Minibinder variants against NatA

The target is the eukaryotic N-terminal amino-acid N(alpha)-acetyltransferase NatA.

Target sequence: MNIRCATPNDLMNMQHCNLLCLPENYQMKYYFYHGLSWPQLSYVAEDEKGKIVGYVLAKMEEDSDDDPHGHITSLAVKRSHRRLGLAQKLMDQSSRAMVECFNAKYVSLHVRKSNRAALHLYNKYFEISN

Starting binder sequence: NQGAKDARLAKQYLKLLIKDLEENSDAPEVKEAVKAAKKLIKKYKKDNAKSARKFKMMFYYLLPYFSPGDEDKELNKAIQRIAYSPEEILN

Structure prediction before any mutation:
């Protein structure tokens, strides 16, 4: 397993991974917007063959009235590669980059309250909303 | 050099948008925007911080034409904040 910063050529494969893992779907222009605006913040997990098995898509919030903070827009790991700590590693890389590159003071994301597994993973240090 | 890296990345994104728009749109306003973007790439041959800013500005101008079936209000607000016309970008 290798975790690396996402490149422009990864974006279609990240969307494909999202379609396999999550009910909501993002348009490619949203992936492109993230990739160019905050190239340091999105990461992919790839298997030994270079295939994307997980990703994080993240941004800095632009309409903040207060401290700068990041936002995890999407985080997905293929079912075949879960329980390997990839989601945590992807979030750690993205969050580290938010602090180092953009002086982020905290990170936020949206997760449904009924998703107890996601809430457990995200609870520490994250702003959670419905 | 960070300026050069930023220019190469922004140019790569801009070229991807141009290719997709040419393949998937016949709208006259899209064709004119693509022409302006190609002119910008020819004009700014050096990869530096200035060309990076120009490529980013053109990328954000083109981005709303990409995948026109759905609207993303959050994205549109971000683009409106930084939008420049092609004429402003090329000058």
């Amino acid at each position: 397993m290798n975790i690396r910063c996402a490149t422009p050529n990864d974006l279609m494969n990240m969307q494909h991974c999202n379609l396999l893992c999550l009910p909501e779907n993002y348009q490619m222009k949203y992936y492109f917007y993230h990739g160019l605006s905050w190239p340091q913040l999105s990461y992919v997990a790839e298997d030994e063959k270079g295939k994307i098995v997980g990703y994080v898509l993240a941004k800095m919030e632009e309409d903040s009235d207060d401290d700068p903070h990041g936002h995890i827009t999407s985080l997905a790991v293929k079912r075949s590669h879960r329980r390997l700590g990839l989601a945590q590693k992807l979030m750690d890389q993205s969050s580290r980059a938010m602090v180092e590159c953009f002086n982020a003071k905290y990170v936020s994301l949206h997760v449904r309250k009924s998703n107890r597994a996601a809430l457990h993973l995200y609870n520490k240090y994250f702003e959670i909303s419905n | 050099n960070q300026g050069a890296k930023d220019a190469r990345l922004a140019k790569q994104y801009l070229k991807l948008l141009i290719k997709d728009l040419e393949e998937n749109s016949d709208a006259p306003e899209v064709k004119e925007a693509v022409k302006a973007a190609k002119k910008l790439i020819k004009k700014y041959k050096k990869d530096n911080a200035k060309s990076a800013r120009k490529f980013k500005m053109m990328f954000y101008y083109l981005l709303p034409y990409f995948s026109p079936g759905d609207e993303d209000k959050e994205l549109n607000k971000a683009i409106q904040r930084i939008a420049y016309s092609p004429e402003e970008i090329l000058n």

All structures and binding outcomes here are computational estimates, and none has been measured.

1. Modeling suggests that, with A10F, the binder loses affinity relative to the parent sequence, meaning the best design so far and here the starting binder. Ala10, in binder helix 1, only grazes the target's Leu36. With phenylalanine there, the model cannot place the binder reliably, so there are no new contacts to read. The ring may be too large for the space around this position, and the edit is dropped.

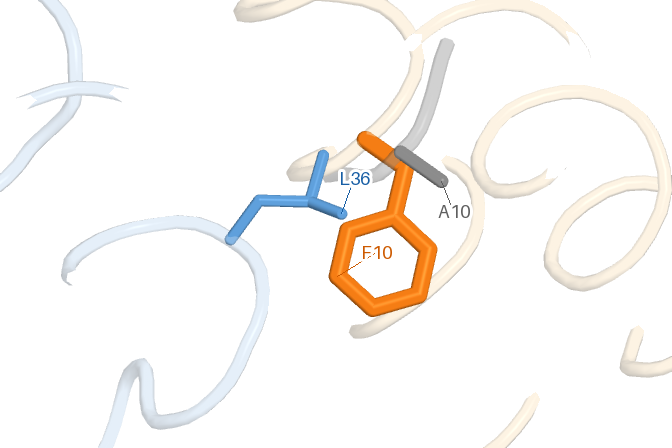
A10F beside target Leu36, with the old side chain in gray, the new one in orange and the target in blue. Only one of the repeated predictions is pictured each time, with dashes for its possible hydrogen bonds; the text follows the consensus of the predictions, so the two can differ.

2. Swapped into the parent sequence, A10V also impairs predicted binding. Again the light contact of binder Ala10 with target Leu36 gives way to an uncertain complex. Valine is much smaller than phenylalanine, but it branches close to the backbone and suits a helix less well than alanine. Together, the two designs suggest that this position needs a small side chain, and Ala10 stays.

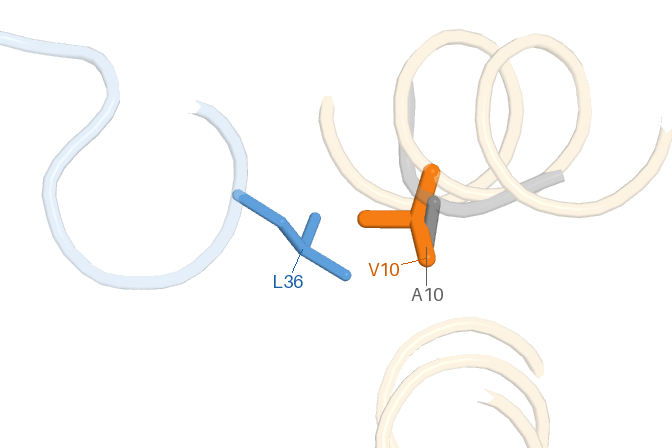
A10V near target Leu36, with the variant overlaid on the earlier design's pose.

3. The modeled grip of the design carrying D20Y and L75D tightens greatly. In binder helix 1, Asp20 has no steady partner, whereas Tyr20 lies against the target's Met12, Met28 and Phe32. In helix 4, Leu75 gives up its packing against target Lys29, Tyr30 and Tyr33, Asp75 finds no lasting contact, and the binder shifts on the target. Covering a hydrophobic patch with an aromatic ring is a plausible source of the gain, but the edits arrive together and neither can take the credit alone. Both are carried forward.

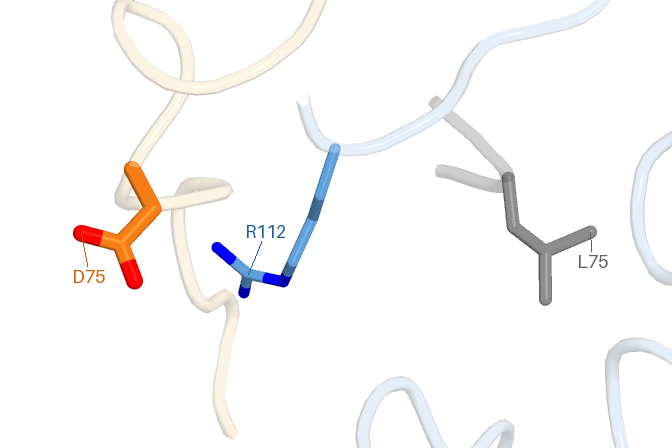
L75D and target Arg112, with the old binder overlaid on the new pose.

4. Y60I is expected to weaken the complex severely. Tyr60, in binder helix 3, rests against the target's Tyr33 and forms a hydrogen bond with its Ser37. Isoleucine offers neither a flat ring nor a hydroxyl, and the design has no dependable bound arrangement. The site probably relies on tyrosine's reach and its mix of packing and polar bonding, although this edit does not separate those roles. Tyr60 is kept.

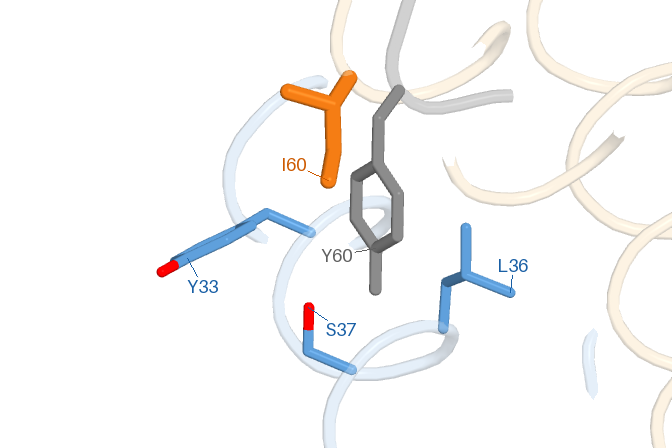
Y60I with target Tyr33, Leu36 and Ser37.

5. Modeling suggests that the binder gains affinity with I82K. In the parent sequence, Ile82 of helix 4 makes a backbone hydrogen bond to target Leu109 and sits against Val111, Tyr122 and Phe126, a different part of the target. Lys82 instead forms a salt bridge with target Glu62, and the pose moves. Binder Asp75 now meets target Tyr33 and pairs with target Lys59, while binder Asn76 hydrogen-bonds to target Tyr30. The benefit may come from helix 4 settling into this position once isoleucine is gone, more than from the Glu62 bridge itself. The edit joins the parent sequence.

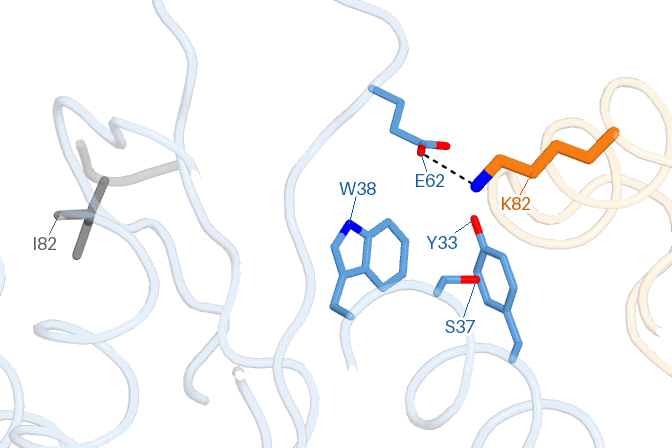
I82K with target Tyr33, Ser37, Trp38 and Glu62, the old binder overlaid on the new pose.

6. Introduced into the parent sequence, Y13R sharply impairs predicted binding. Tyr13 of binder helix 1 nestles among target Pro8, Leu11, Phe32, Gly35 and Leu36, and hydrogen-bonds to the Gly35 backbone. With arginine, no trustworthy pose emerges. A flexible, charged side chain is probably a poor substitute for a ring in such nonpolar surroundings, even though it can donate hydrogen bonds. Tyr13 stays.

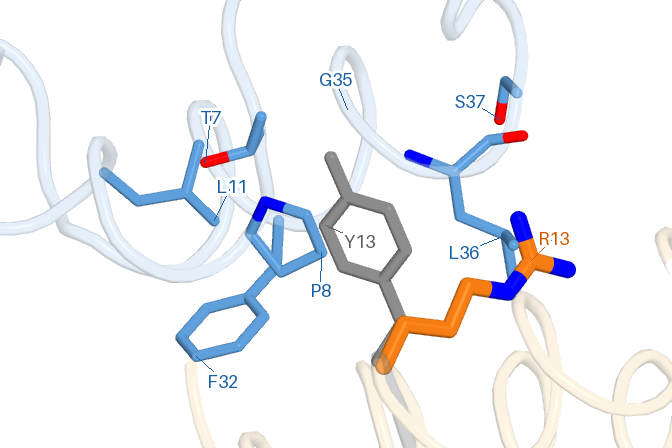
Y13R among target Pro8, Leu11, Phe32, Gly35 and Leu36, with the variant overlaid on the earlier design's pose.

7. The computed grip of the F66Y design loosens. Phe66, in binder helix 3, contacts target Met28, Lys29 and Phe32, and Tyr66 keeps the first two but loses Phe32. New packing of binder Leu63 against target Phe32, and of binder Ser67 against target Lys29, does not make up the difference. The hydroxyl may add unwelcome length and polarity beside a largely hydrophobic surface. The edit is not kept.

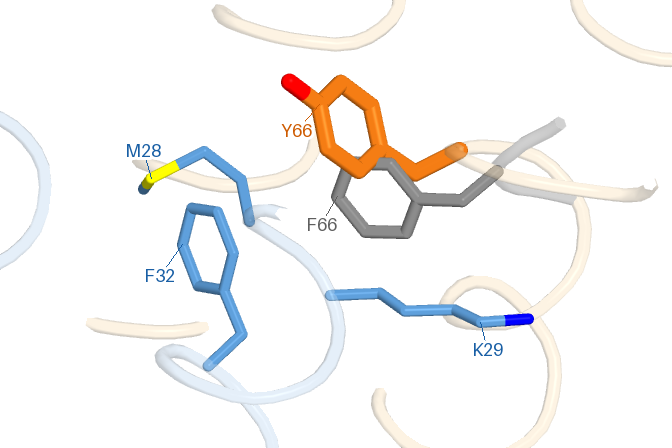
F66Y with target Met28, Lys29 and Phe32.

8. Y20F is expected to leave the strength of the complex about the same. Phe20 in binder helix 1 covers the same target residues as Tyr20, namely Met12, Met28 and Phe32. This suggests that the ring does the work against the methionines and phenylalanine, and that the hydroxyl adds little. The parent sequence retains Tyr20.

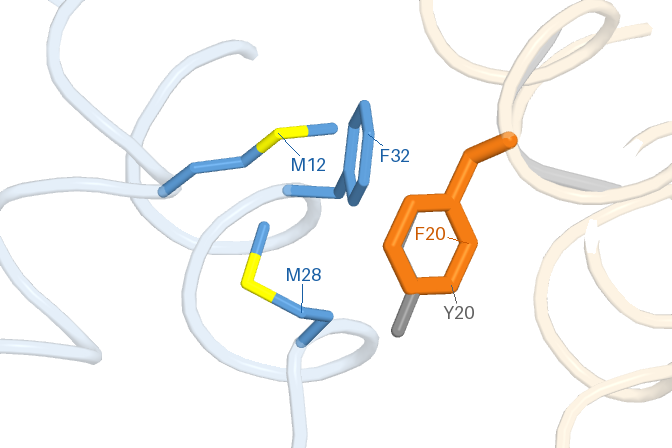
Y20F with target Met12, Met28 and Phe32.

9. Modeling suggests that the binder retains its affinity with K56R. Lysine and arginine at this helix 3 position both lean on target Leu36, presumably through the hydrocarbon stretch that each carries before its charged tip. Binder Ser67 gains a hydrogen bond to target Lys29, without a clear overall benefit. Lys56 remains.

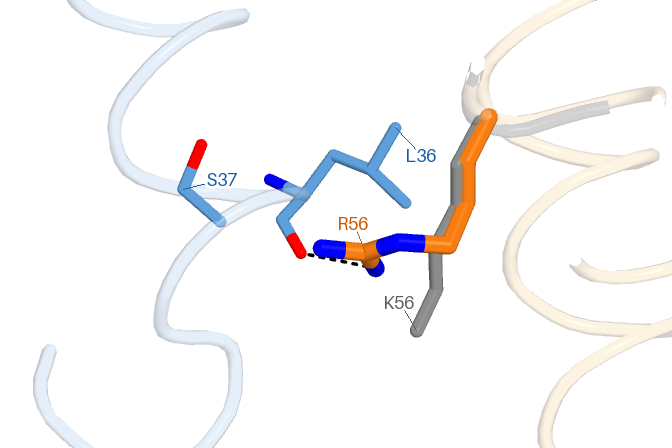
K56R beside target Leu36 and Ser37.

10. Placed in the parent sequence, L63A greatly impairs predicted binding. Leu63 of binder helix 3 fits against target Lys29 and Tyr33, which lie a helical turn apart. With alanine, the model finds no convincing way to seat the binder. Trimming the side chain to a methyl group probably leaves a gap in the middle of the interface, so Leu63 is kept.

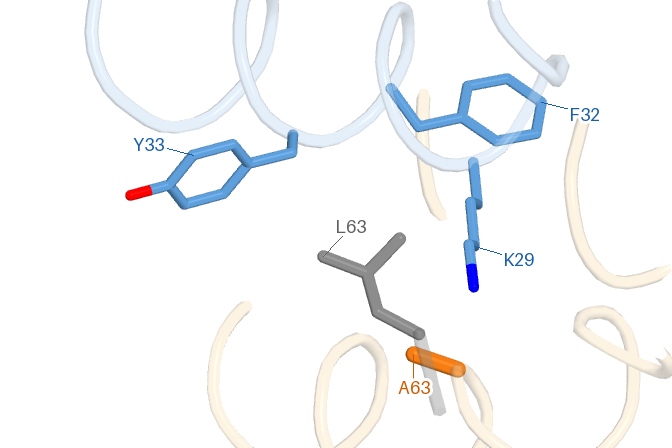
L63A with target Lys29, Phe32 and Tyr33.

11. With A78W and K82I together, the modeled grip loosens. In binder helix 4, Ala78 lightly touches target Tyr33 and Glu62, and Lys82 pairs with that glutamate. After the edits the pose shifts, leaving Trp78 brushing target His110, Val111 and Lys113, and Ile82 just reaching target Val107. Binder Asp75 and Asn76 lose their links to target Tyr33, Lys59 and Tyr30. Restoring isoleucine reverses the edit of design 5 and may explain the loss, but the tryptophan's own effect is not isolated. Neither edit is kept.

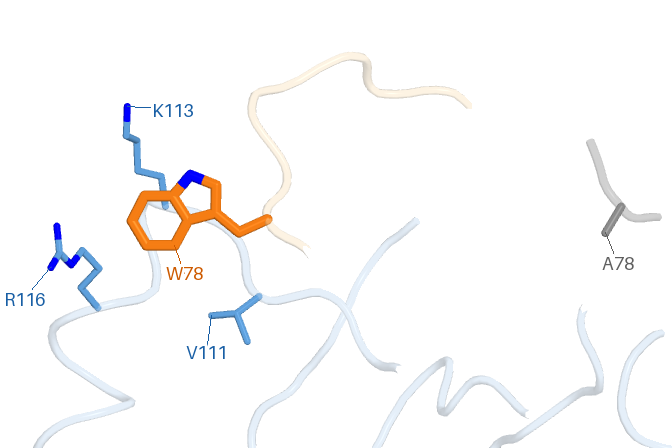
A78W with target Val111, Lys113 and Arg116, the old binder overlaid on the new pose.

12. F66L is expected to strengthen the complex. Leu66 in binder helix 3 gives up phenylalanine's contact with target Met28 but holds on to Lys29 and Phe32. Around it, binder Leu63 reaches target Phe32, and binder Ser67 and Asp70 gain hydrogen bonds to target Lys29 and Tyr30, respectively. A smaller hydrophobic side chain may let its neighbors settle closer, which would also fit the loss predicted for the larger tyrosine. The edit is carried forward.

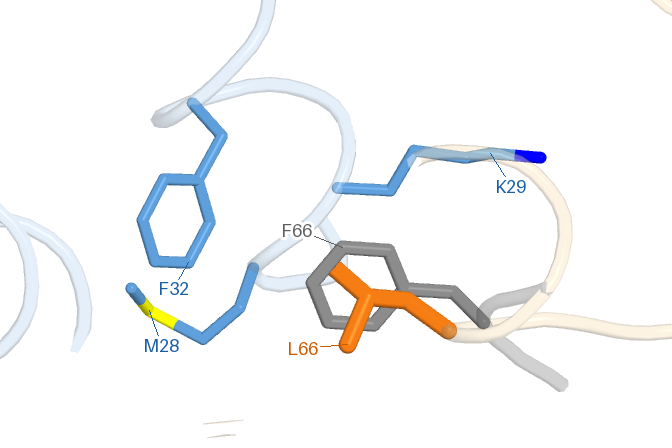
F66L with target Met28, Lys29 and Phe32.

13. Modeling suggests that affinity holds steady with R81K. Arg81 in binder helix 4 forms a salt bridge with Asp63 in a target loop, and Lys81 makes the same pairing. Either positive group appears adequate, with no evident need for arginine's broader hydrogen-bonding tip. The parent sequence keeps Arg81.

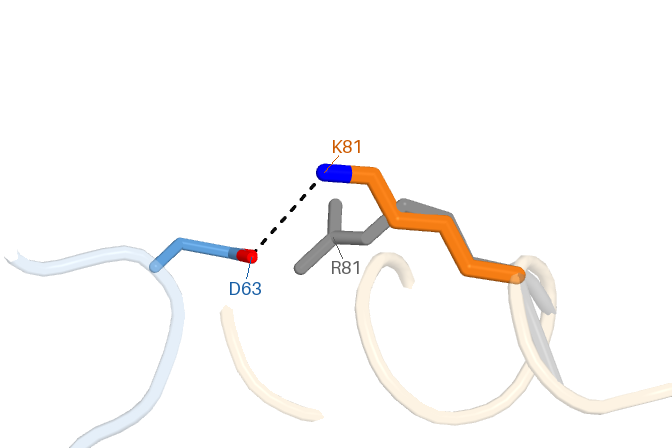
R81K beside target Asp63.

14. Swapped into the parent sequence, K73V does not appreciably alter predicted binding. Lys73 sits in a binder loop and only skims target Tyr30, while Val73 has no consistent contact with the target. The position seems peripheral enough that removing its charge and shortening it costs little. The edit is not adopted.

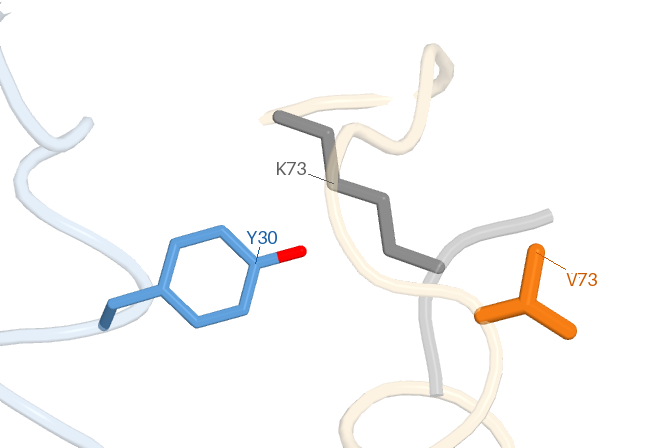
K73V near target Tyr30.

15. The computed grip of the S67E design neither tightens nor loosens. Ser67, in the binder loop after helix 3, hydrogen-bonds to target Gln27 and Lys29. Glu67 instead lies against Gln27 and holds Lys29 through hydrogen bonds involving the backbones. Meanwhile, binder Asp70 loses its bond to target Tyr30, and binder Arg81 its bridge to target Asp63. The gains and losses may roughly cancel, and Ser67 stays.

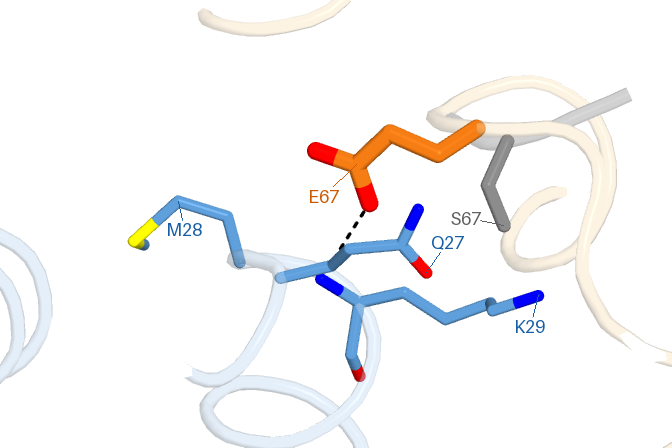
S67E with target Gln27, Met28 and Lys29.

16. K82L is expected to leave the complex about as stable as before. The salt bridge from binder Lys82 to target Glu62 disappears, and Leu82 makes only glancing contact with target Tyr33. Binder Asp70 also loses its bond to target Tyr30, and binder Asp75 its packing against Tyr33. The bridge therefore looks dispensable, which supports the idea that design 5 benefits mainly from removing isoleucine. The contacts do not explain why leucine is tolerated where its isomer is disfavored. Lys82 is retained.

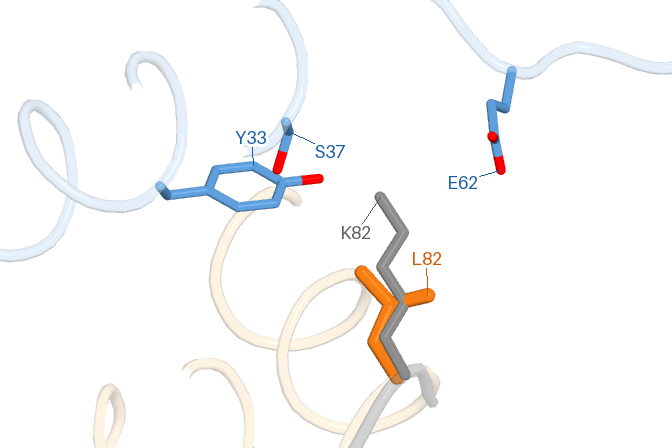
K82L with target Tyr33, Ser37 and Glu62.

17. Modeling suggests that, with K82R, the binder keeps much the same affinity. Arg82 preserves the salt bridge from helix 4 to target Glu62 and adds a hydrogen bond to target Tyr33, while binder Arg81 loses its bridge to target Asp63. With lysine, leucine and arginine all faring alike, the exact polar contacts at position 82 appear to matter little. The parent sequence is unchanged.

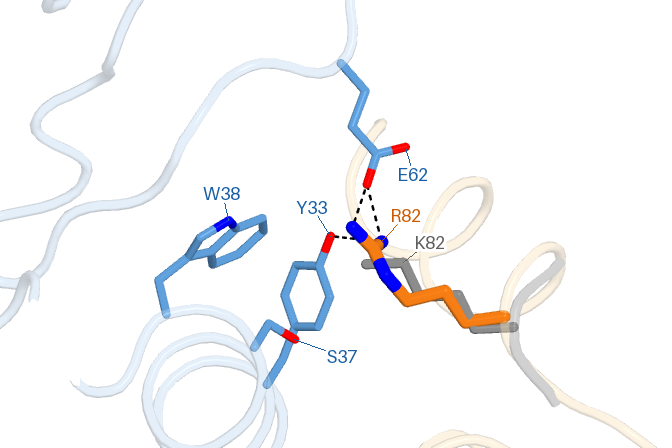
K82R with target Tyr33, Ser37, Trp38 and Glu62.

18. Made together in the parent sequence, Q12K and F59Y leave predicted binding essentially unaltered. In binder helix 1, Lys12 rests on target Pro8 just as Gln12 does. In helix 3, Tyr59 keeps phenylalanine's packing against target Phe32 and Leu36 and adds a hydrogen bond to the Phe32 backbone. That bond may only repay the cost of taking a hydroxyl out of water, though opposing effects of the two edits cannot be excluded. Neither is carried forward.

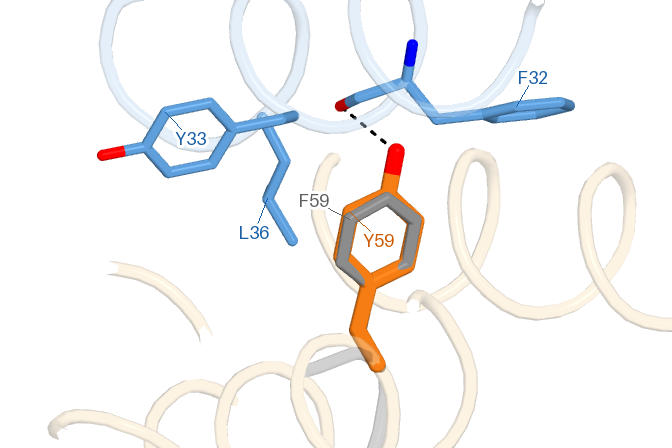
F59Y with target Phe32, Tyr33 and Leu36.

19. The modeled grip of the design carrying L66W and D70S loosens greatly. Trp66 in binder helix 3 touches target Met28 as well as leucine's partners, Lys29 and Phe32. In the following binder loop, the hydrogen bond from Asp70 to target Tyr30 gives way to faint contacts of Ser70 with target Gln27, Lys29 and Tyr30. Binder Ser67 still meets target Lys29 but no longer hydrogen-bonds to it. Crowding by tryptophan would fit the size trend at position 66, but losing Asp70 may also contribute. Both edits are dropped.

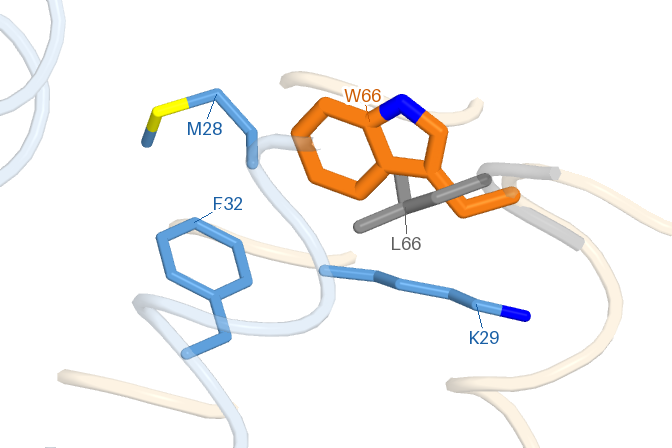
L66W with target Met28, Lys29 and Phe32.

The best design overall is design 12, which carries D20Y, F66L, L75D and I82K. It is predicted to bind far better than the starting sequence, and its interface is modeled with confidence.

Final binder sequence: NQGAKDARLAKQYLKLLIKYLEENSDAPEVKEAVKAAKKLIKKYKKDNAKSARKFKMMFYYLLPYLSPGDEDKEDNKAIQRKAYSPEEILN

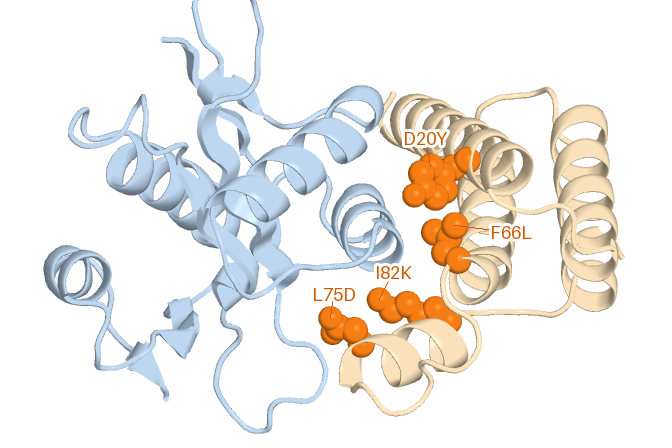
The whole final complex, with the target in pale blue, the binder in pale orange and the side chains that differ from the start as orange spheres.

The predictions favor a binder that covers the target helix from Met28 to Ser37, along with nearby Pro8, Leu11 and Met12, using closely fitted hydrophobic side chains. The clearest anchors are binder Tyr13 and Tyr60, each combining ring packing with a hydrogen bond, and Leu63, which lies against target Lys29, Phe32 and Tyr33. At binder position 20, tyrosine and phenylalanine serve equally well over the target's methionines. Position 66 does best with leucine, and position 10 with alanine. Binder Leu9, Leu16, Leu17 and Phe59 complete the hydrophobic face, although no design tests their removal.

At the polar edge, the predictions favor helix 4 lying beside target Tyr30, Tyr33, Lys59, Glu62 and Asp63, with binder Asp75, Arg81 and Lys82 supplying complementary charges. Individual bonds seem to matter less than this placement, and the substitutions tried at binder positions 67, 73 and 81 make little difference. The things to avoid are isoleucine at binder position 82, added bulk at 10, larger aromatic side chains at 66, and edits that take the ring from 13 or 60 or cut back Leu63.